Recognition of an S4 RNA-binding domain by a nanobody

The target is an S4 RNA-binding domain protein from Desulfolithobacter dissulfuricans, possibly one domain of a longer chain. Its binding site spans helix, strand and loop, mixing hydrophobic side chains with charged groups and exposed backbone.

Target sequence: MEKCEQMEIREGYIELYKILKLQNLVASGGEAKYVISEGMVLVNGSVETRKRKKIVPGDRVEFAGHLIMVTPGWSAT

Starting nanobody: QVQLQESGGGLVQAGGSLRLSCAASGSISGAALRTWYRQAPGKQREWVATMKRDGKTNYASSVEGRFTLSRDNAKNTVYLQMNSLKPEDTAVYYCNLLIRAKMYWGQGTQVTVSS

Co-folded model of the target and the binder:
């Protein structure tokens, strides 16, 4: 299993392209949208091309060898 | 319009070392990602290592501790130092850059590790 990184969110969802920006996997929002539209990003094991796909806690995002698990932030102080 | 050329592959016995180079035709200092992938015959392309813009590196678990990713911006070159090579490392290795909202790929270099 590749290294899984966790990303907490305070709201009920986060748009897919913002995950790539926050994880520093792209230099800009435009770059995030580009790699998503090119089919380079997997959500829960399947290619996702919708740049603003709503990603909820429990979802897994994979790009460029990084696996990111989105988690609820309600336990954070 | 960046062109990438990998080099440094070859045949090596298990336990040996190789250093792969990826020379770019233009500046790589602005790349968001500098990545190596590999593909063995009959298998899907596998991620090996990535360097982010700030130089932070991440490695696949199968190579961590044995492979080291580095760069030389003055030479527009990315390197992959491969130590303690195993037969399962046998593959074509591809250099990949994400820069200015485009992905660029090299043609690949063959690495063969004999037992």
């Amino acid at each position: 299993m590749e290294k899984c990184e966790q990303m907490e969110i305070r709201e009920g969802y986060i748009e897919l392209y913002k995950i790539l920006k926050l994880q520093n996997l792209v230099a800009s929002g435009g770059e995030a949208k580009y790699v998503i539209s090119e089919g380079m990003v997997l959500v829960n094991g399947s290619v996702e091309t919708r740049k603003r796909k709503k990603i909820v806690p429990g979802d897994r995002v994979e790009f460029a060898g990084h696996l990111i698990m989105v988690t609820p932030g309600w336990s954070a102080t | 319009q960046v062109q990438l050329q990998e080099s440094g592959g070859g045949l090596v016995q298990a336990g040996g070392s190789l250093r792969l180079s990826c020379a770019a035709s233009g500046s790589i200092s602005g790349a968001a990602l500098r990545t190596w992938y590999r593909q063995a015959p009959g298998k899907q392309r596998e991620w090996v290592a990535t360097m982010k813009r700030d130089g932070k590196t991440n490695y696949a678990s199968s190579v961590e501790g044995r492979f080291t990713l580095s760069r030389d911006n003055a030479k527009n070159t990315v390197y992959l130092q491969m130590n303690s090579l195993k037969p399962e490392d046998t593959a074509v290795y591809y250099c990949n850059l994400l820069i200015r909202a485009k992905m660029y790929w090299g043609q690949g270099t063959q690495v063969t590790v004999s037992s």

Residues are numbered sequentially along each chain, not by an antibody scheme. All structures here, and all verdicts on whether binding rises, falls or holds, come from computation rather than measurement.

At the start, the nanobody's CDR1 lies against target residues Leu25 to Ala27 and Phe63. CDR2 reaches Gln23, Asn24, Ala64 and His66, while CDR3 follows the helix bearing Glu31, Tyr34 and Val35. Each design is compared with the baseline, the best design so far, and every substitution is in the nanobody.

Leu98→His replaces a CDR3 residue that rests against Glu31, Tyr34 and Val35 of the target helix. The design ranks far worse and yields no reliable model of the complex. A polar imidazole is probably a poor substitute for leucine on this largely hydrophobic surface.

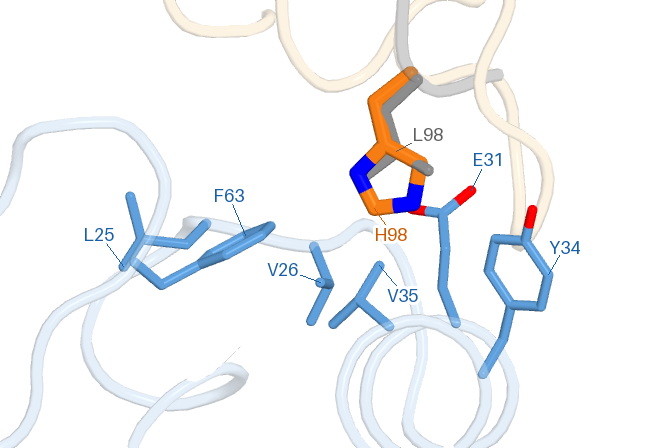
Leu98→His laid onto the earlier pose near target Glu31, Tyr34 and Val35, with the old side chain gray, the new one orange and target residues blue. Throughout, dashed lines are the polar contacts of just the one model drawn; some don't hold up in repeat predictions, and the text doesn't count them.

Ala101→Asn alters a CDR3 residue that touches target Glu31 and Tyr34 and hydrogen-bonds to Glu31 through its backbone. Predicted binding is far tighter, and this design becomes the baseline. Asparagine gives up Tyr34 but keeps the Glu31 contacts and adds a hydrogen bond to that residue's backbone, while the nanobody's Leu98 now reaches target Phe63. The amide may help seat the loop against the helix.

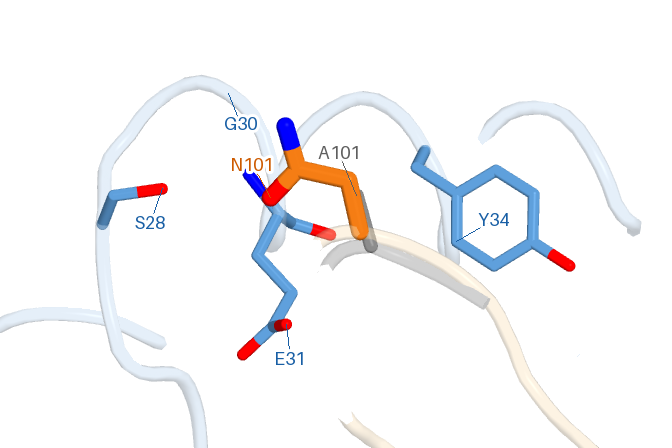
Ala101→Asn beside target Gly30, Glu31 and Tyr34.

Next door, Arg100→Lys changes a residue whose backbone also hydrogen-bonds to target Glu31. The design ranks about the same, so arginine stays. Lysine retains both the bond and the positive charge, and a main-chain contact plausibly tolerates such an exchange.

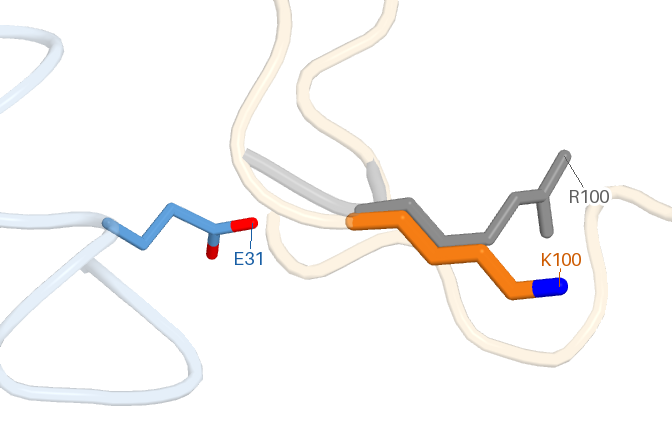
Arg100→Lys beside target Glu31.

In CDR2, Asn58→Val replaces a residue that hydrogen-bonds to target His66. This design ranks worse. Valine touches Lys3 and His66 but cannot make the hydrogen bond, and the nanobody's Thr50 loses its bond to the backbone of target Ala64. These polar neighbors seem to prefer a polar partner.

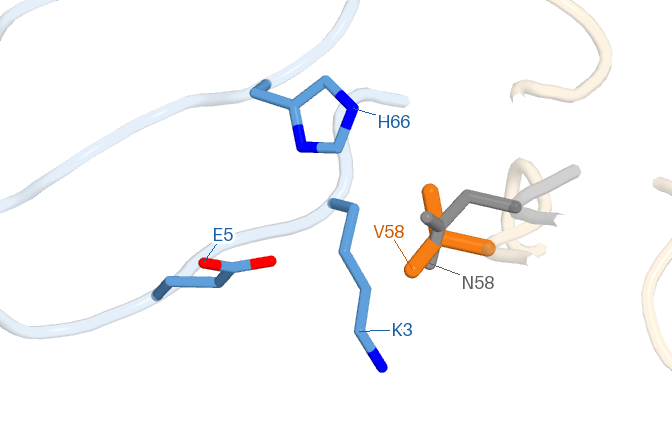
Asn58→Val among target Lys3, Glu5 and His66.

Leu33→Phe enlarges a CDR1 side chain nestled against target Leu25 and Phe63. The result ranks far worse, with no dependable bound arrangement. Both side chains are hydrophobic, so the likely problem is the size and shape of the rigid ring.

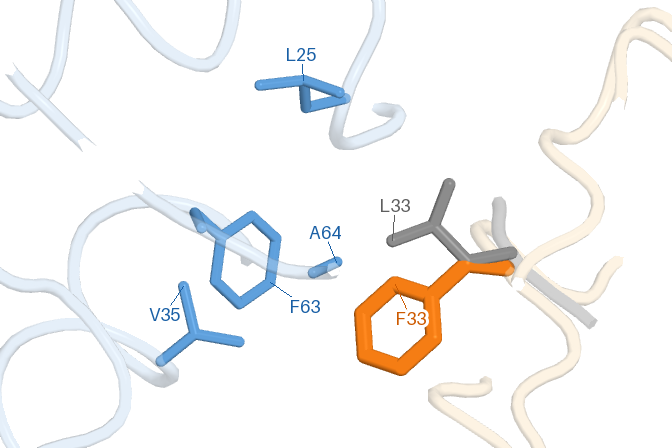
Leu33→Phe near target Leu25, Val35 and Phe63.

Arg53→Trp alters a CDR2 residue that, in the baseline, leans on target Ala27. The design is predicted to bind far more weakly, and its placement on the target is uncertain. The bulky indole may not fit where a flexible, charged chain does.

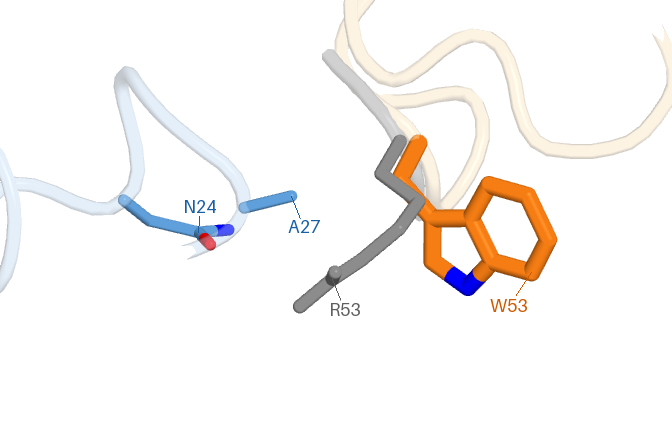
Arg53→Trp laid onto the earlier pose near target Asn24 and Ala27.

Arg53→Pro changes the same neighbor of Ala27. It too ranks far worse and gives no trustworthy complex. Proline could distort the loop, but both replacements also remove arginine's charge and flexibility, which may matter more than its modest contact suggests.

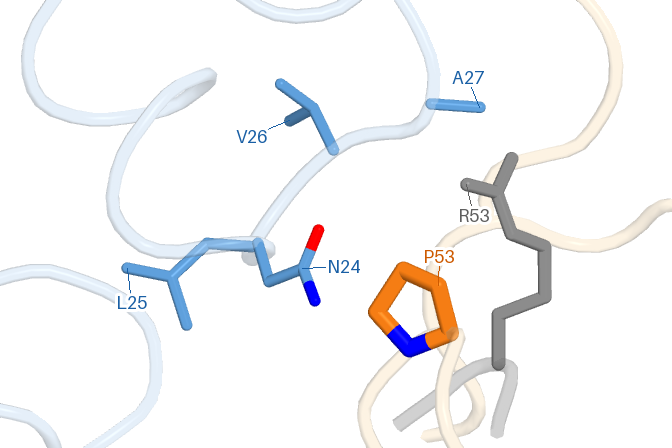
Arg53→Pro beside the target loop from Asn24 to Ala27.

Ala32→Asn lengthens a CDR1 residue that sits against target Val26 and Ala27. The design ranks far worse. Asparagine keeps Ala27 and hydrogen-bonds to Glu31, but leaves Val26. Elsewhere, the nanobody's Leu33 parts from Leu25, Thr50 from His66, and Lys52 loses its bond to the Gln23 backbone. The larger side chain appears to push its neighbors out of position.

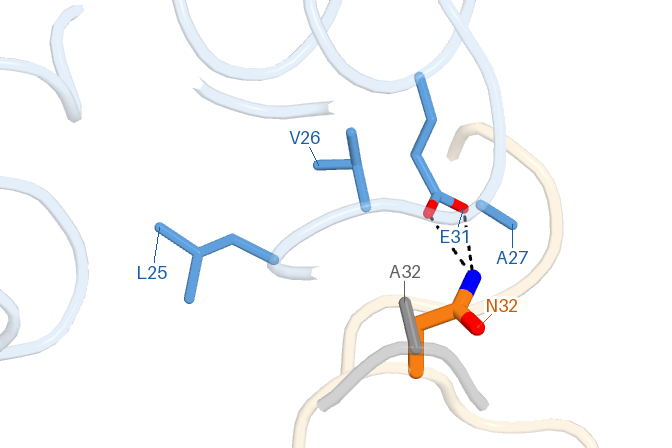
Ala32→Asn near target Val26, Ala27 and Glu31.

Asp54→Asn removes a charge from a CDR2 residue with no persistent target contact. The ranking is essentially unchanged, and aspartate is kept. Asparagine makes no lasting contact either, which suggests that this charge contributes little.

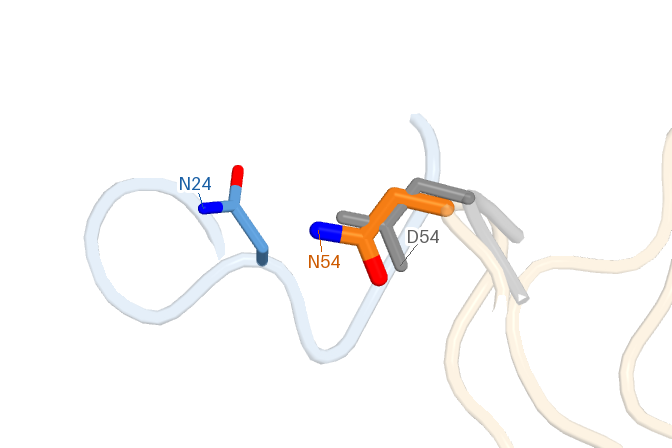
Asp54→Asn with target Asn24.

Met103→Ile alters a CDR3 residue that contacts target Tyr34, Met40 and Phe63, with a hydrogen bond from its own backbone to Tyr34. Predicted binding holds about level, and methionine stays. Isoleucine preserves the bond and the packing against Tyr34 and Met40, while trading Phe63 for Val35. The exchange may roughly balance.

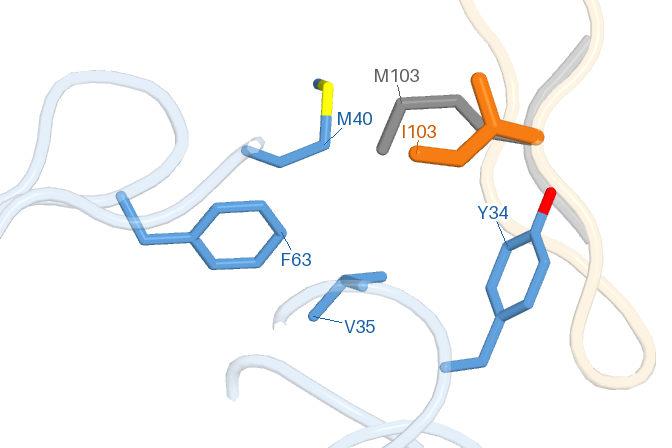
Met103→Ile among target Tyr34, Val35, Met40 and Phe63.

Ile99→Leu changes a CDR3 residue that only grazes target Glu31. The design ranks better and becomes the baseline, carrying Leu99 with Asn101. Leucine's contact is just as marginal, so the interface does not explain the gain. An effect on loop shape is possible.

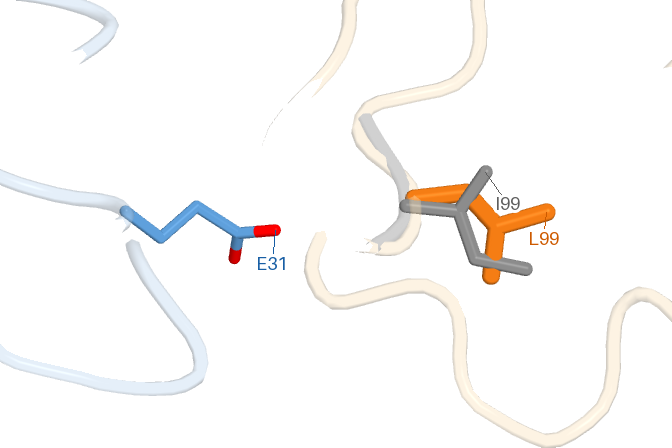
Ile99→Leu near target Glu31.

Leu33→Phe is now made in this baseline, where leucine still meets target Leu25 and Phe63. Again the design ranks far worse and lacks a reliable bound model, reinforcing the inference that the ring does not fit.

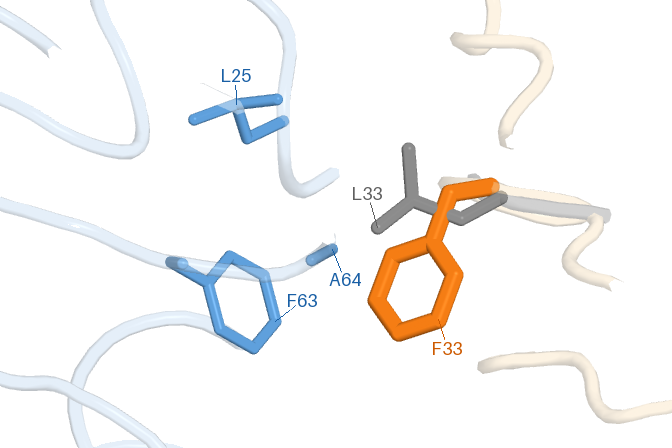
Leu33→Phe near target Leu25, Phe63 and Ala64.

Asn58→Asp puts a negative charge on the residue that touches and hydrogen-bonds to target His66. The design is predicted to bind more tightly and becomes the baseline. Aspartate keeps those contacts and forms a salt bridge with Lys3, which apparently outweighs the nearby like charge of Glu5. The nanobody's framework Trp47 gains Met1 and Lys3, and Arg53 touches Ala27, while Lys52 leaves His66. The Thr50 bond to Ala64 disappears here as it does with valine, so its loss alone is unlikely to explain valine's poorer ranking.

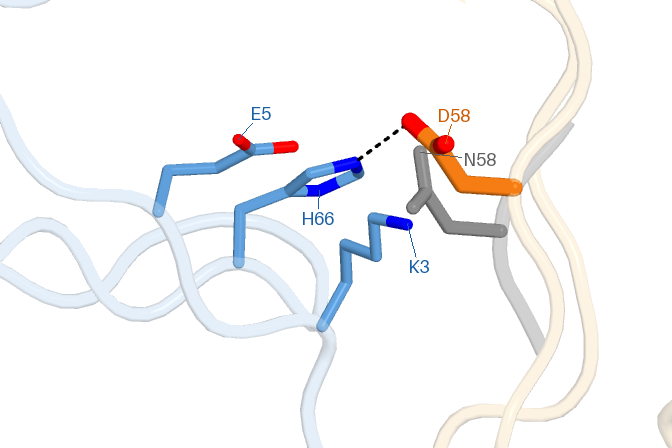
Asn58→Asp among target Lys3, Glu5 and His66.

Met103→Ile is made in the Asp58 baseline, where methionine lies against target Met40 and Phe63 and its backbone bonds to Tyr34. This time the design ranks worse. Isoleucine keeps the bond and Met40 but loses Phe63, now without packing against Tyr34 or Val35 in return. The nanobody's Leu98 gains Val26, which seems insufficient compensation. A substitution that is neutral in one background can thus be costly in another.

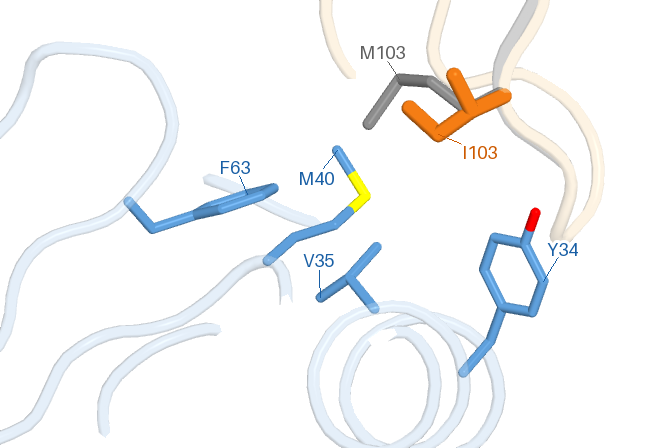
Met103→Ile with target Tyr34, Val35, Met40 and Phe63.

Ala32→Gln places a longer amide at the position facing target Val26 and Ala27. Predicted binding is far weaker. Glutamine keeps both contacts, adds Leu25 and hydrogen-bonds to the Asn24 backbone. The nanobody's Thr50 regains its Ala64 bond and Met103 gains Tyr34 and Val35, but Leu33 loses Leu25 and Trp47 loses Met1 and Lys3. As with asparagine, new contacts seem to come at the price of displacing Leu33.

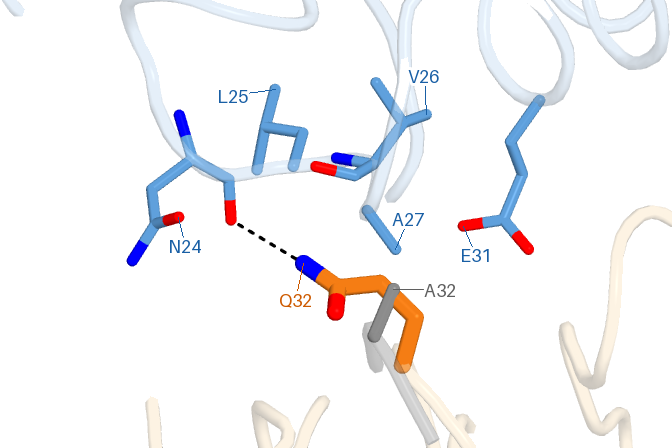
Ala32→Gln near target Asn24, Leu25, Val26 and Ala27.

Asn101→Gly removes a side chain that rests on target Glu31, at a position whose backbone bonds to the same residue. The design ranks far worse. Only the backbone bond survives. Lost packing and a more flexible loop are both plausible causes, and asparagine outranks glycine here as it does alanine.

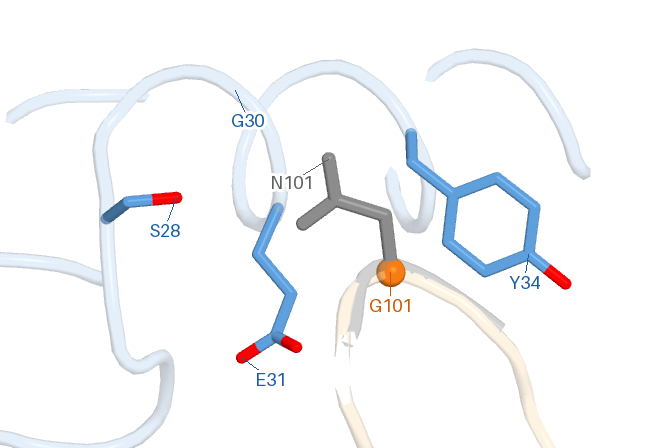
Asn101→Gly beside target Gly30, Glu31 and Tyr34.

The best design overall is Asn58→Asp/Ile99→Leu/Ala101→Asn. It ranks far better than the starting nanobody, and its interface is predicted with confidence.

Final nanobody: QVQLQESGGGLVQAGGSLRLSCAASGSISGAALRTWYRQAPGKQREWVATMKRDGKTDYASSVEGRFTLSRDNAKNTVYLQMNSLKPEDTAVYYCNLLLRNKMYWGQGTQVTVSS

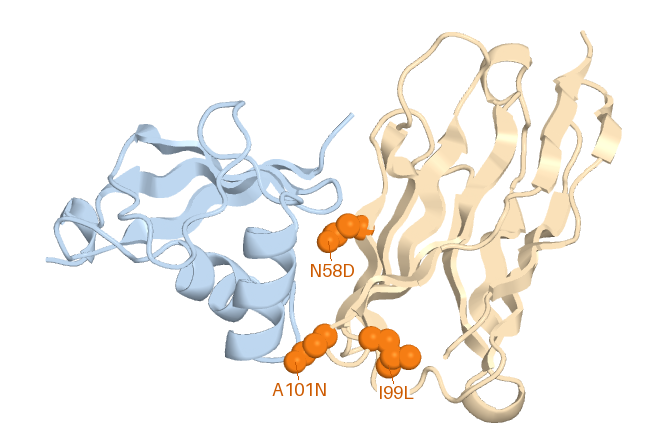
The final complex, with the target pale blue, the nanobody pale orange and the side chains that differ from the start as orange spheres.

The predictions favor a close hydrophobic fit to this target, with nanobody Leu33 against Leu25 and Phe63, Leu98 against Tyr34, Val35 and Phe63, and Met103 reaching Met40 and Phe63. The target's Val26 and Ala27 are best met by a small residue, alanine, at position 32.

Among polar contacts, they favor Asp58 to pair with target Lys3 and His66, and Asn101 against Glu31, with the backbones of positions 100, 101 and 103 bonding to the helix. Arg53 and Leu99 are preferred for reasons the contacts leave unclear, while lysine at 100 and asparagine at 54 are tolerated. Trp47, Thr50 and Lys52 also touch the target but are untested.

The predictions count against amides at 32, phenylalanine at 33, tryptophan or proline at 53, valine at 58, histidine at 98, glycine at 101 and, in the final background, isoleucine at 103. An added hydrogen bond appears worthwhile only when the surrounding fit is preserved.